Interviewer: The target is a 3D domain-containing protein from Lachnospiraceae.

Target sequence: MKKSLTKIFAVTAIISTILSNAVYAAPKRGEKIGTFRVTAYTNYTRSGKYKNIPTAKGMMPKANHTVATNWKEIPAGSKIMIGDSDIVYTVEDTGNFTGLVDIYMGSYGAMQEWGMHRLPVYRVIEE

Starting minibinder sequence: MADFNDLLDLFFDIQPKLTPEERGEIIIELRKLGVEISESSTTEEIIAALKRNEESIEKSDPFKELIERLEKLREEKQ

Folding the sequences together gives this model.
Amino acid sequence: MKKSLTKIFAVTAIISTILSNAVYAAPKRGEKIGTFRVTAYTNYTRSGKYKNIPTAKGMMPKANHTVATNWKEIPAGSKIMIGDSDIVYTVEDTGNFTGLVDIYMGSYGAMQEWGMHRLPVYRVIEE
Amino acid sequence: MADFNDLLDLFFDIQPKLTPEERGEIIIELRKLGVEISESSTTEEIIAALKRNEESIEKSDPFKELIERLEKLREEKQ
């Protein structure tokens, strides 16, 4: 949320103390959607070449952001958190699987090291 | 009964332990099921292809046979 720069300058000294406590809450885990198989995918090949494969929503996937889901289970656009990670993922891609969340990762090695985990998946609360 | 998620679980469990012969045999069976892979596909490419070929595979007798074969391999490789 952005305000007028003039108001921000005048109020910044006062709000700095208040904002540290109140206005911007970090994202929090909300309702548990379920426990899912959590796998990984990437647009990088083993040799490190990048393949220009857009997500089902038409953008390029981004590490620490994009996940693929079955949209009947977790709708496109949903923001989720997985396990104990503080990363907020956005459902920007899809696949023909059930009970699975596929995390986009920024390298072939990261995808390979991840493998598969069974993890709780939560809806994100933004207040 | 066994489904696509069970196939994924089994494959994740055994793939690091497969001999080249066993891997080749599994690739042949997956191709018979309609999975679009080649003999040169990496493990990660096979997994990605499995994620795309879910529903029609689960209803076939070849699918059930592959599940049973993978279960036996997992037991052998404990």

Designer: All structures and outcomes here are computed predictions, not measurements.

Interviewer: Would the binder's F12W mutant be expected to bind better or worse than the starting design?

Designer: Better, by prediction, so it becomes the running best. In helix 1, F12 rests against the target's T39, G115 and M116. Tryptophan gives up T39 but keeps the other two, and its broader ring may better cover the flat surface a glycine offers. Elsewhere, the binder's D9 now packs against target R37, and its K51 against target F97.

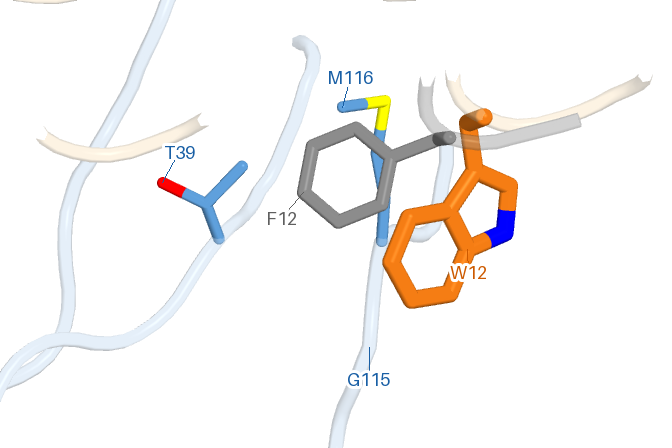
F12W, with the old side chain in gray, the new one in orange, and target residues T39, G115 and M116 in blue. These views use one predicted model apiece and draw its polar contacts as dashes; the text goes by what most predictions agree on, which may be fewer bonds.

Interviewer: Does S40A/E45M/E55P improve recognition of the target?

Designer: No, predicted recognition worsens sharply, and the mutant has no reliable bound pose. In the running best, loop residue S40 makes a backbone hydrogen bond to target R46, while E45 in helix 3 forms a salt bridge with that arginine. Methionine cannot replace the charge. The binder's E55 has no lasting contact, but proline could distort helix 3. These effects can't be separated here.

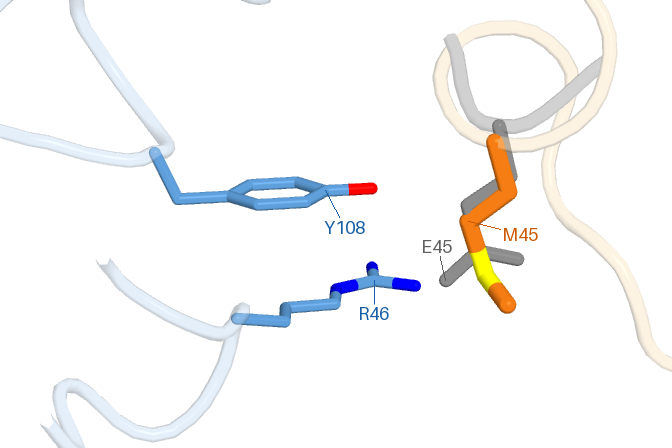
The E45M edit beside target residues R46 and Y108.

Interviewer: Should I expect N5D/W12Y/T42Y to leave binding intact, or change it?

Designer: Expect a large change for the worse, with no convincing placement on the target. The binder's N5, in helix 1, hydrogen-bonds to target R37 and T98, and aspartate lacks its side-chain donor. W12Y shrinks the ring lying on target G115 and M116. T42Y enlarges a loop residue that touches target R46 and hydrogen-bonds to Y108. Any of these might be responsible.

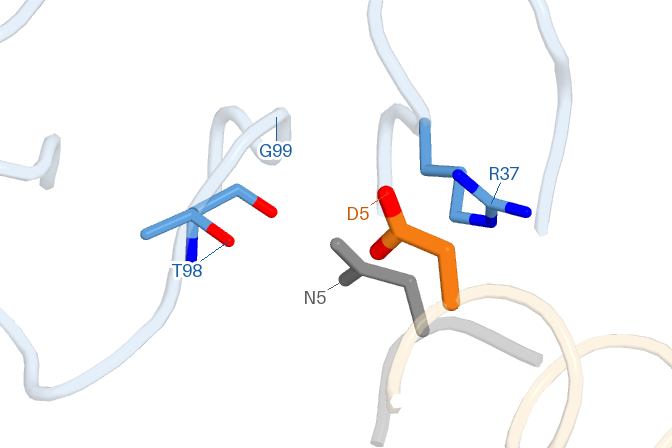
N5D laid onto the earlier design's pose, with target residues R37, T98 and G99.

Interviewer: Would E44D make a stronger or a weaker candidate?

Designer: Weaker, the prediction suggests. The binder's E44, in helix 3, lies against target M111 and Q112. Aspartate instead touches Y108 and M111 and hydrogen-bonds to Q112, so the contacts alone don't explain the decline. Possibly it offers too little nonpolar surface to this partly hydrophobic patch.

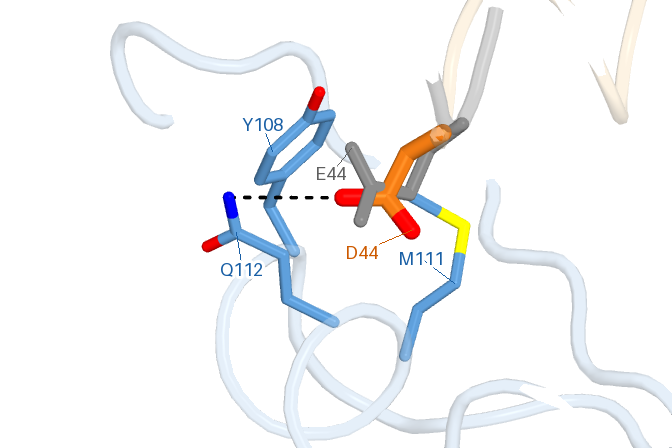
E44D with the target's Y108, M111 and Q112.

Interviewer: Choose one label for L8W/E44H/N53D: beneficial, detrimental or neutral.

Designer: Detrimental in the prediction, and strongly so. No dependable complex emerges. The binder's L8, in helix 1, only grazes target L100 and M116, and tryptophan may be too bulky there. E44H puts a rigid polar ring where glutamate meets target M111 and Q112, while N53D adds charge at a helix 3 position with no regular partner. I can't single out one cause.

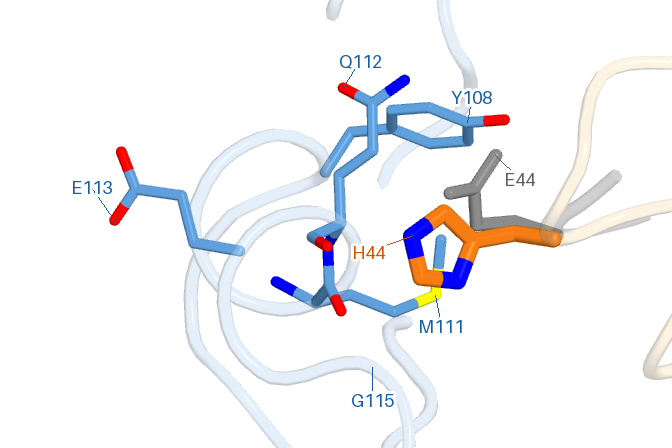
E44H among target residues Y108, M111, Q112, E113 and G115.

Interviewer: Would K51F bind better or worse than the running best?

Designer: Far worse, as modelled. The binder's K51, in helix 3, forms a salt bridge with target D102, hydrogen-bonds to T39 and the backbone of A40, and leans on F97. Phenylalanine has neither a charge nor a side-chain donor, which probably explains why the mutant finds no clear pose.

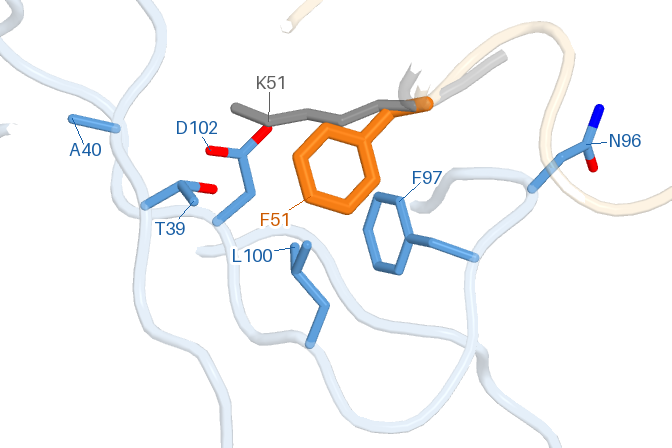
K51F overlaid on the earlier design's pose, with target residues T39, A40, N96, F97, L100 and D102.

Interviewer: Does D6M/L8A/E44K help the binder recognize the target?

Designer: No, computed recognition falls steeply, and the binder's placement becomes uncertain. Its D6, in helix 1, has no consistent target contact. L8A trims a side chain that just reaches target L100 and M116, and E44K reverses the charge beside target M111 and Q112. Either of those could matter, but neither is isolated.

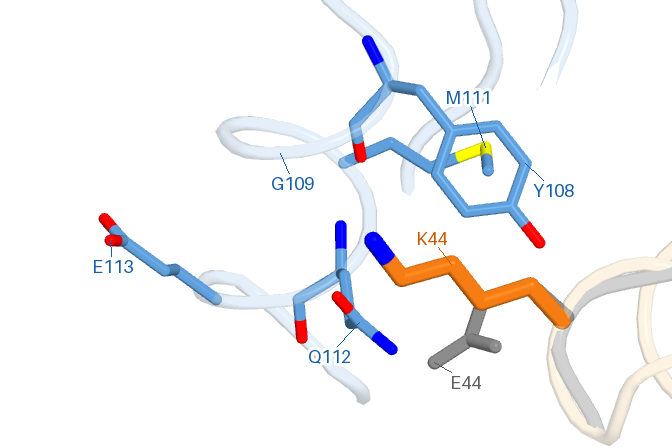
E44K laid onto the earlier design's pose, near target residues Y108, G109, M111, Q112 and E113.

Interviewer: Is T42Y/E44T/K51T likely to preserve binding or alter it?

Designer: It alters predicted binding greatly, for the worse, leaving no trustworthy pose. The edits replace the binder's hydrogen-bond partner for target Y108, its contact with M111 and Q112, and the lysine that pairs with D102. Threonine at 51 is short and uncharged, so after K51F I suspect that edit, though the others may contribute.

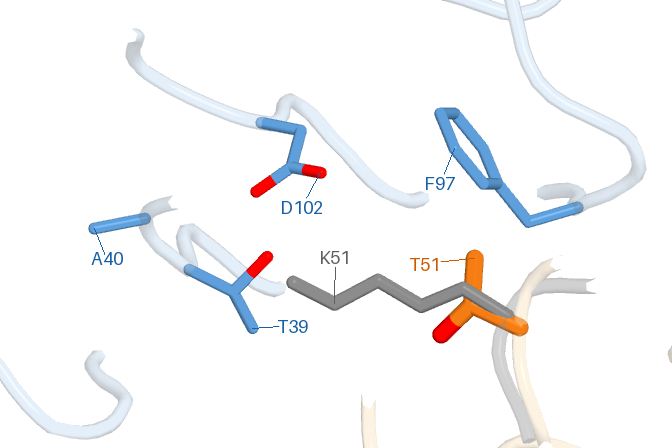
K51T superimposed on the earlier design's pose, with target residues T39, A40, F97 and D102.

Interviewer: Would V35L/E44V/F63L be a stronger or a weaker candidate?

Designer: Much stronger, according to the prediction, and all three edits join F12W in the running best. Where the binder's E44 touches target M111 and Q112, valine also reaches Y108, and neighboring binder residue E45 now packs against that tyrosine too. A compact nonpolar side chain plausibly suits this face of the target helix.

Binder positions 35, in a loop, and 63, in helix 4, make no persistent target contact before or after. They could still affect the fold, so the gain belongs to the set.

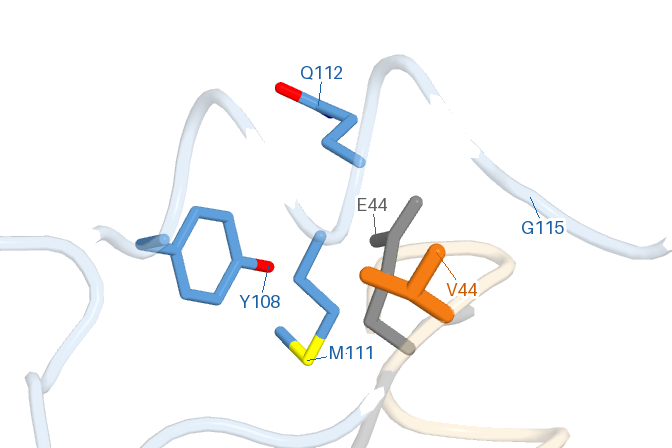
E44V with target residues Y108, M111, Q112 and G115.

Interviewer: Is E45K beneficial, detrimental or neutral?

Designer: Predicted to be severely detrimental, with no well-defined complex. The binder's E45 forms a salt bridge with target R46, and both hydrogen-bonds to Y108 and rests against it. Lysine would face the arginine with a like charge, presumably turning attraction into repulsion.

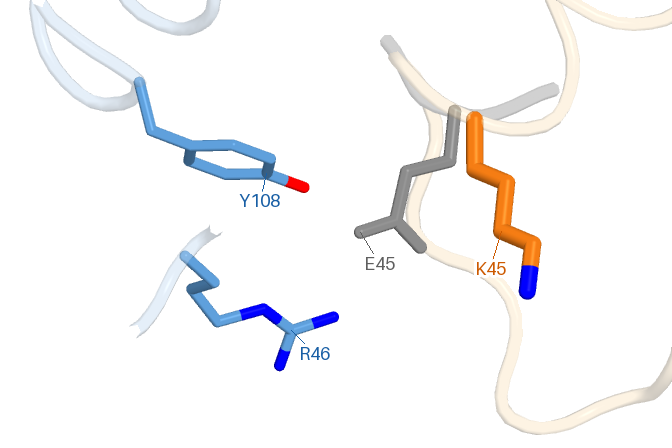
E45K next to the target's R46 and Y108.

Interviewer: Would D9N/E45R/E54Q bind better or worse than the running best?

Designer: Much worse, by prediction, and its pose is unresolved. D9N neutralizes the helix 1 residue that forms salt bridges with target R37 and R118. E45R puts positive charge near target R46. E54Q changes a helix 3 residue that lies against target F97 and hydrogen-bonds to T98. Lost charge complementarity is a reasonable inference, though each edit's share is unknown.

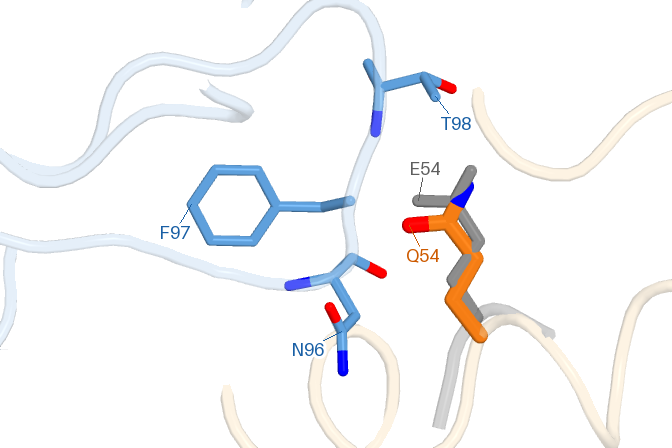
E54Q laid onto the earlier design's pose, with target residues N96, F97 and T98.

Interviewer: Does D9E/W12V/V44E confer improved recognition?

Designer: No, modelled recognition is far poorer, and the binder can't be placed with confidence. D9E keeps the charge facing target R37 and R118 but lengthens the side chain. W12V removes a ring that covers target G115 and M116 and, in the running best, hydrogen-bonds to the M116 backbone. V44E returns a charge to the target's Y108, M111 and Q112 patch. The costs may add up.

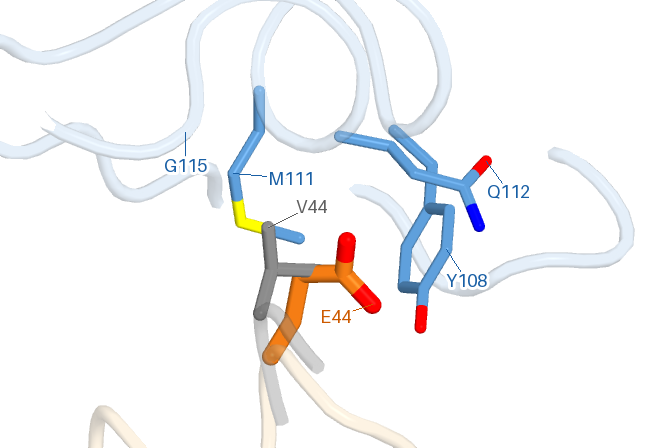
V44E beside target residues Y108, M111, Q112 and G115.

Interviewer: Should I expect E45Y to leave binding as it is?

Designer: No, expect it to become much worse. Tyrosine makes no stable contact with the target, so glutamate's salt bridge to R46 and its hydrogen bond and packing with Y108 all disappear. The binder's S40 also loses its backbone hydrogen bond to target R46. An aromatic ring apparently cannot stand in for the acid.

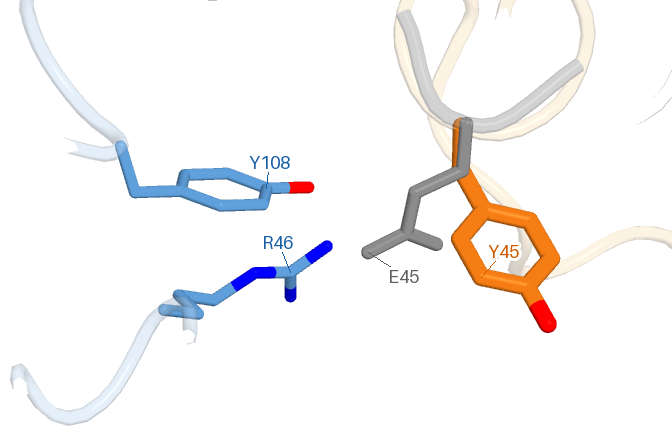
E45Y with target residues R46 and Y108.

Interviewer: Is the K51E mutant a stronger or a weaker candidate?

Designer: Far weaker, it seems from the prediction, which yields no credible pose. In the running best, K51 fits against target T39, L100 and D102, donating hydrogen bonds to T39 and the A40 backbone. Glutamate cannot donate those bonds and would probably repel D102, lysine's salt-bridge partner.

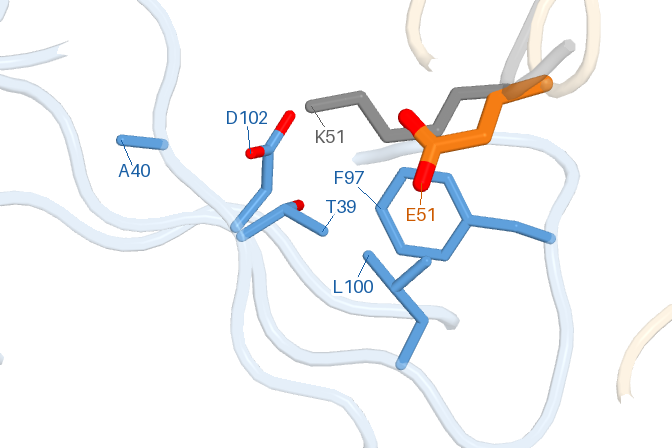
K51E overlaid on the earlier design's pose, with target residues T39, A40, F97, L100 and D102.

Interviewer: Which label fits E45R alone: beneficial, detrimental or neutral?

Designer: Detrimental, by a wide computed margin, with no settled binding mode. Arginine can form hydrogen bonds, but it brings positive charge where glutamate engages target R46 and Y108. As with lysine, repulsion is a likely contributor. This edit is damaging even without D9N and E54Q, so that earlier mutant says little about those two.

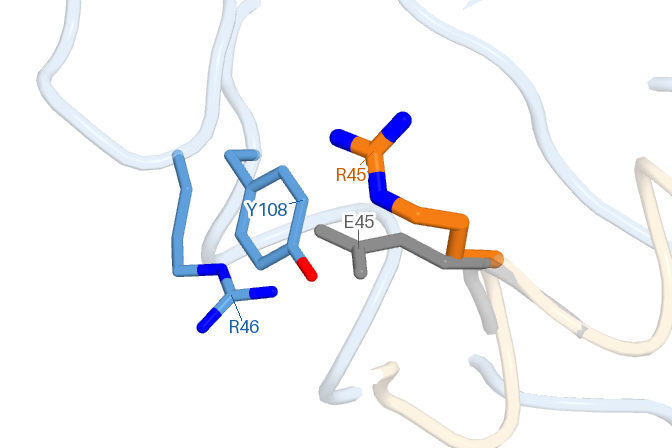
E45R laid onto the earlier design's pose, beside target residues R46 and Y108.

Interviewer: Would E45D bind better or worse than the running best?

Designer: Neither; predicted binding is about the same, and the running best keeps E45. Aspartate preserves the salt bridge to target R46 and the hydrogen bond to Y108. It gives up the packing against Y108, and the binder's S40 loses its backbone bond to R46, at no evident cost. That suggests the carboxylate matters more than side-chain length.

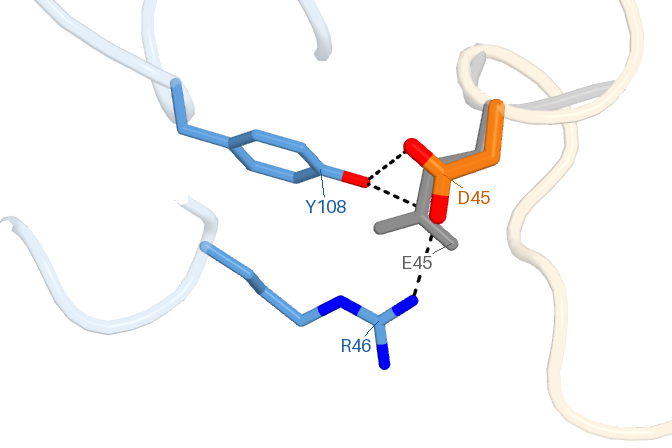
E45D near the target's R46 and Y108.

Interviewer: Does K51A improve recognition of the target?

Designer: No, predicted recognition drops greatly. Alanine merely brushes target F97 and L100, without lysine's bonds to T39, A40 and D102. The binder's T42 also switches its hydrogen bond from target Y108 to Q112, and its V44 loses touch with Y108. Since alanine adds neither bulk nor opposing charge, losing lysine's interactions seems enough to do the harm.

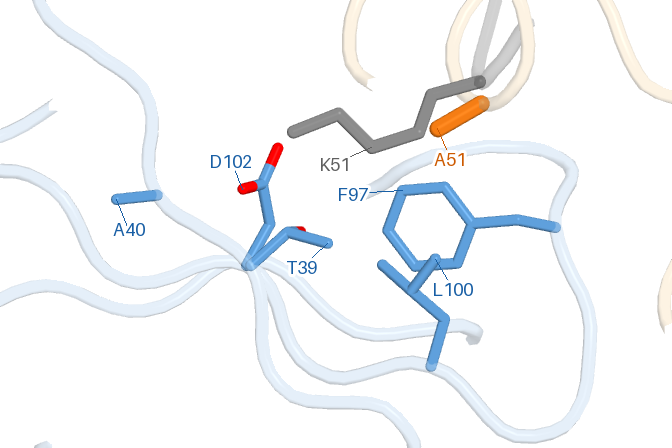
K51A with target residues T39, A40, F97, L100 and D102.

Interviewer: Which design comes out best overall?

Designer: The one carrying F12W/V35L/E44V/F63L. It is predicted to bind far better than the start, with a confidently modelled interface.

Final sequence: MADFNDLLDLFWDIQPKLTPEERGEIIIELRKLGLEISESSTTVEIIAALKRNEESIEKSDPLKELIERLEKLREEKQ

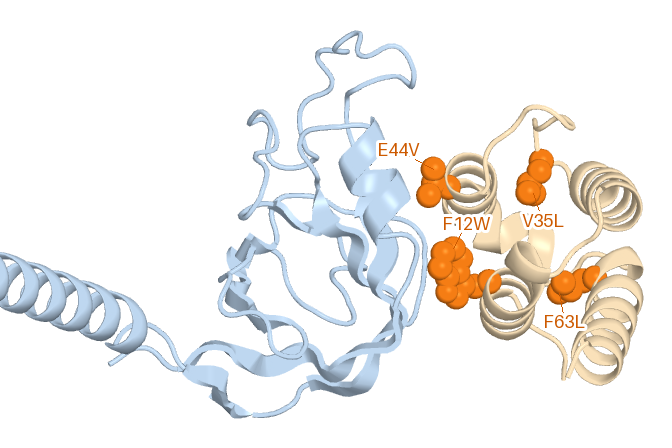
The whole final complex, with the target in pale blue, the binder in pale orange, and side chains that differ from the start as orange spheres.

Interviewer: What does this target want from a binder?

Designer: The predictions most clearly favor two charges on the binder's helix 3. One is lysine at 51, for target D102, T39 and the A40 backbone. The other is an acid at 45, either glutamate or aspartate, for target R46 and Y108. They also favor tryptophan over phenylalanine at binder position 12, against target G115 and M116. Valine at 44 appears to suit the target's Y108, M111 and Q112, although its gain is seen only alongside V35L and F63L.

The best design also keeps D9 paired with target R37 and R118, N5 and E54 hydrogen-bonded to target T98, L8 against target M116, and S40 and T42 bonded to target R46 and Y108, respectively. None of those binder positions is edited alone, so their needs are less certain.

The predictions argue against a positive or aromatic side chain at binder position 45, aspartate at 44, and trading the lysine at 51 for anything aromatic, acidic or small.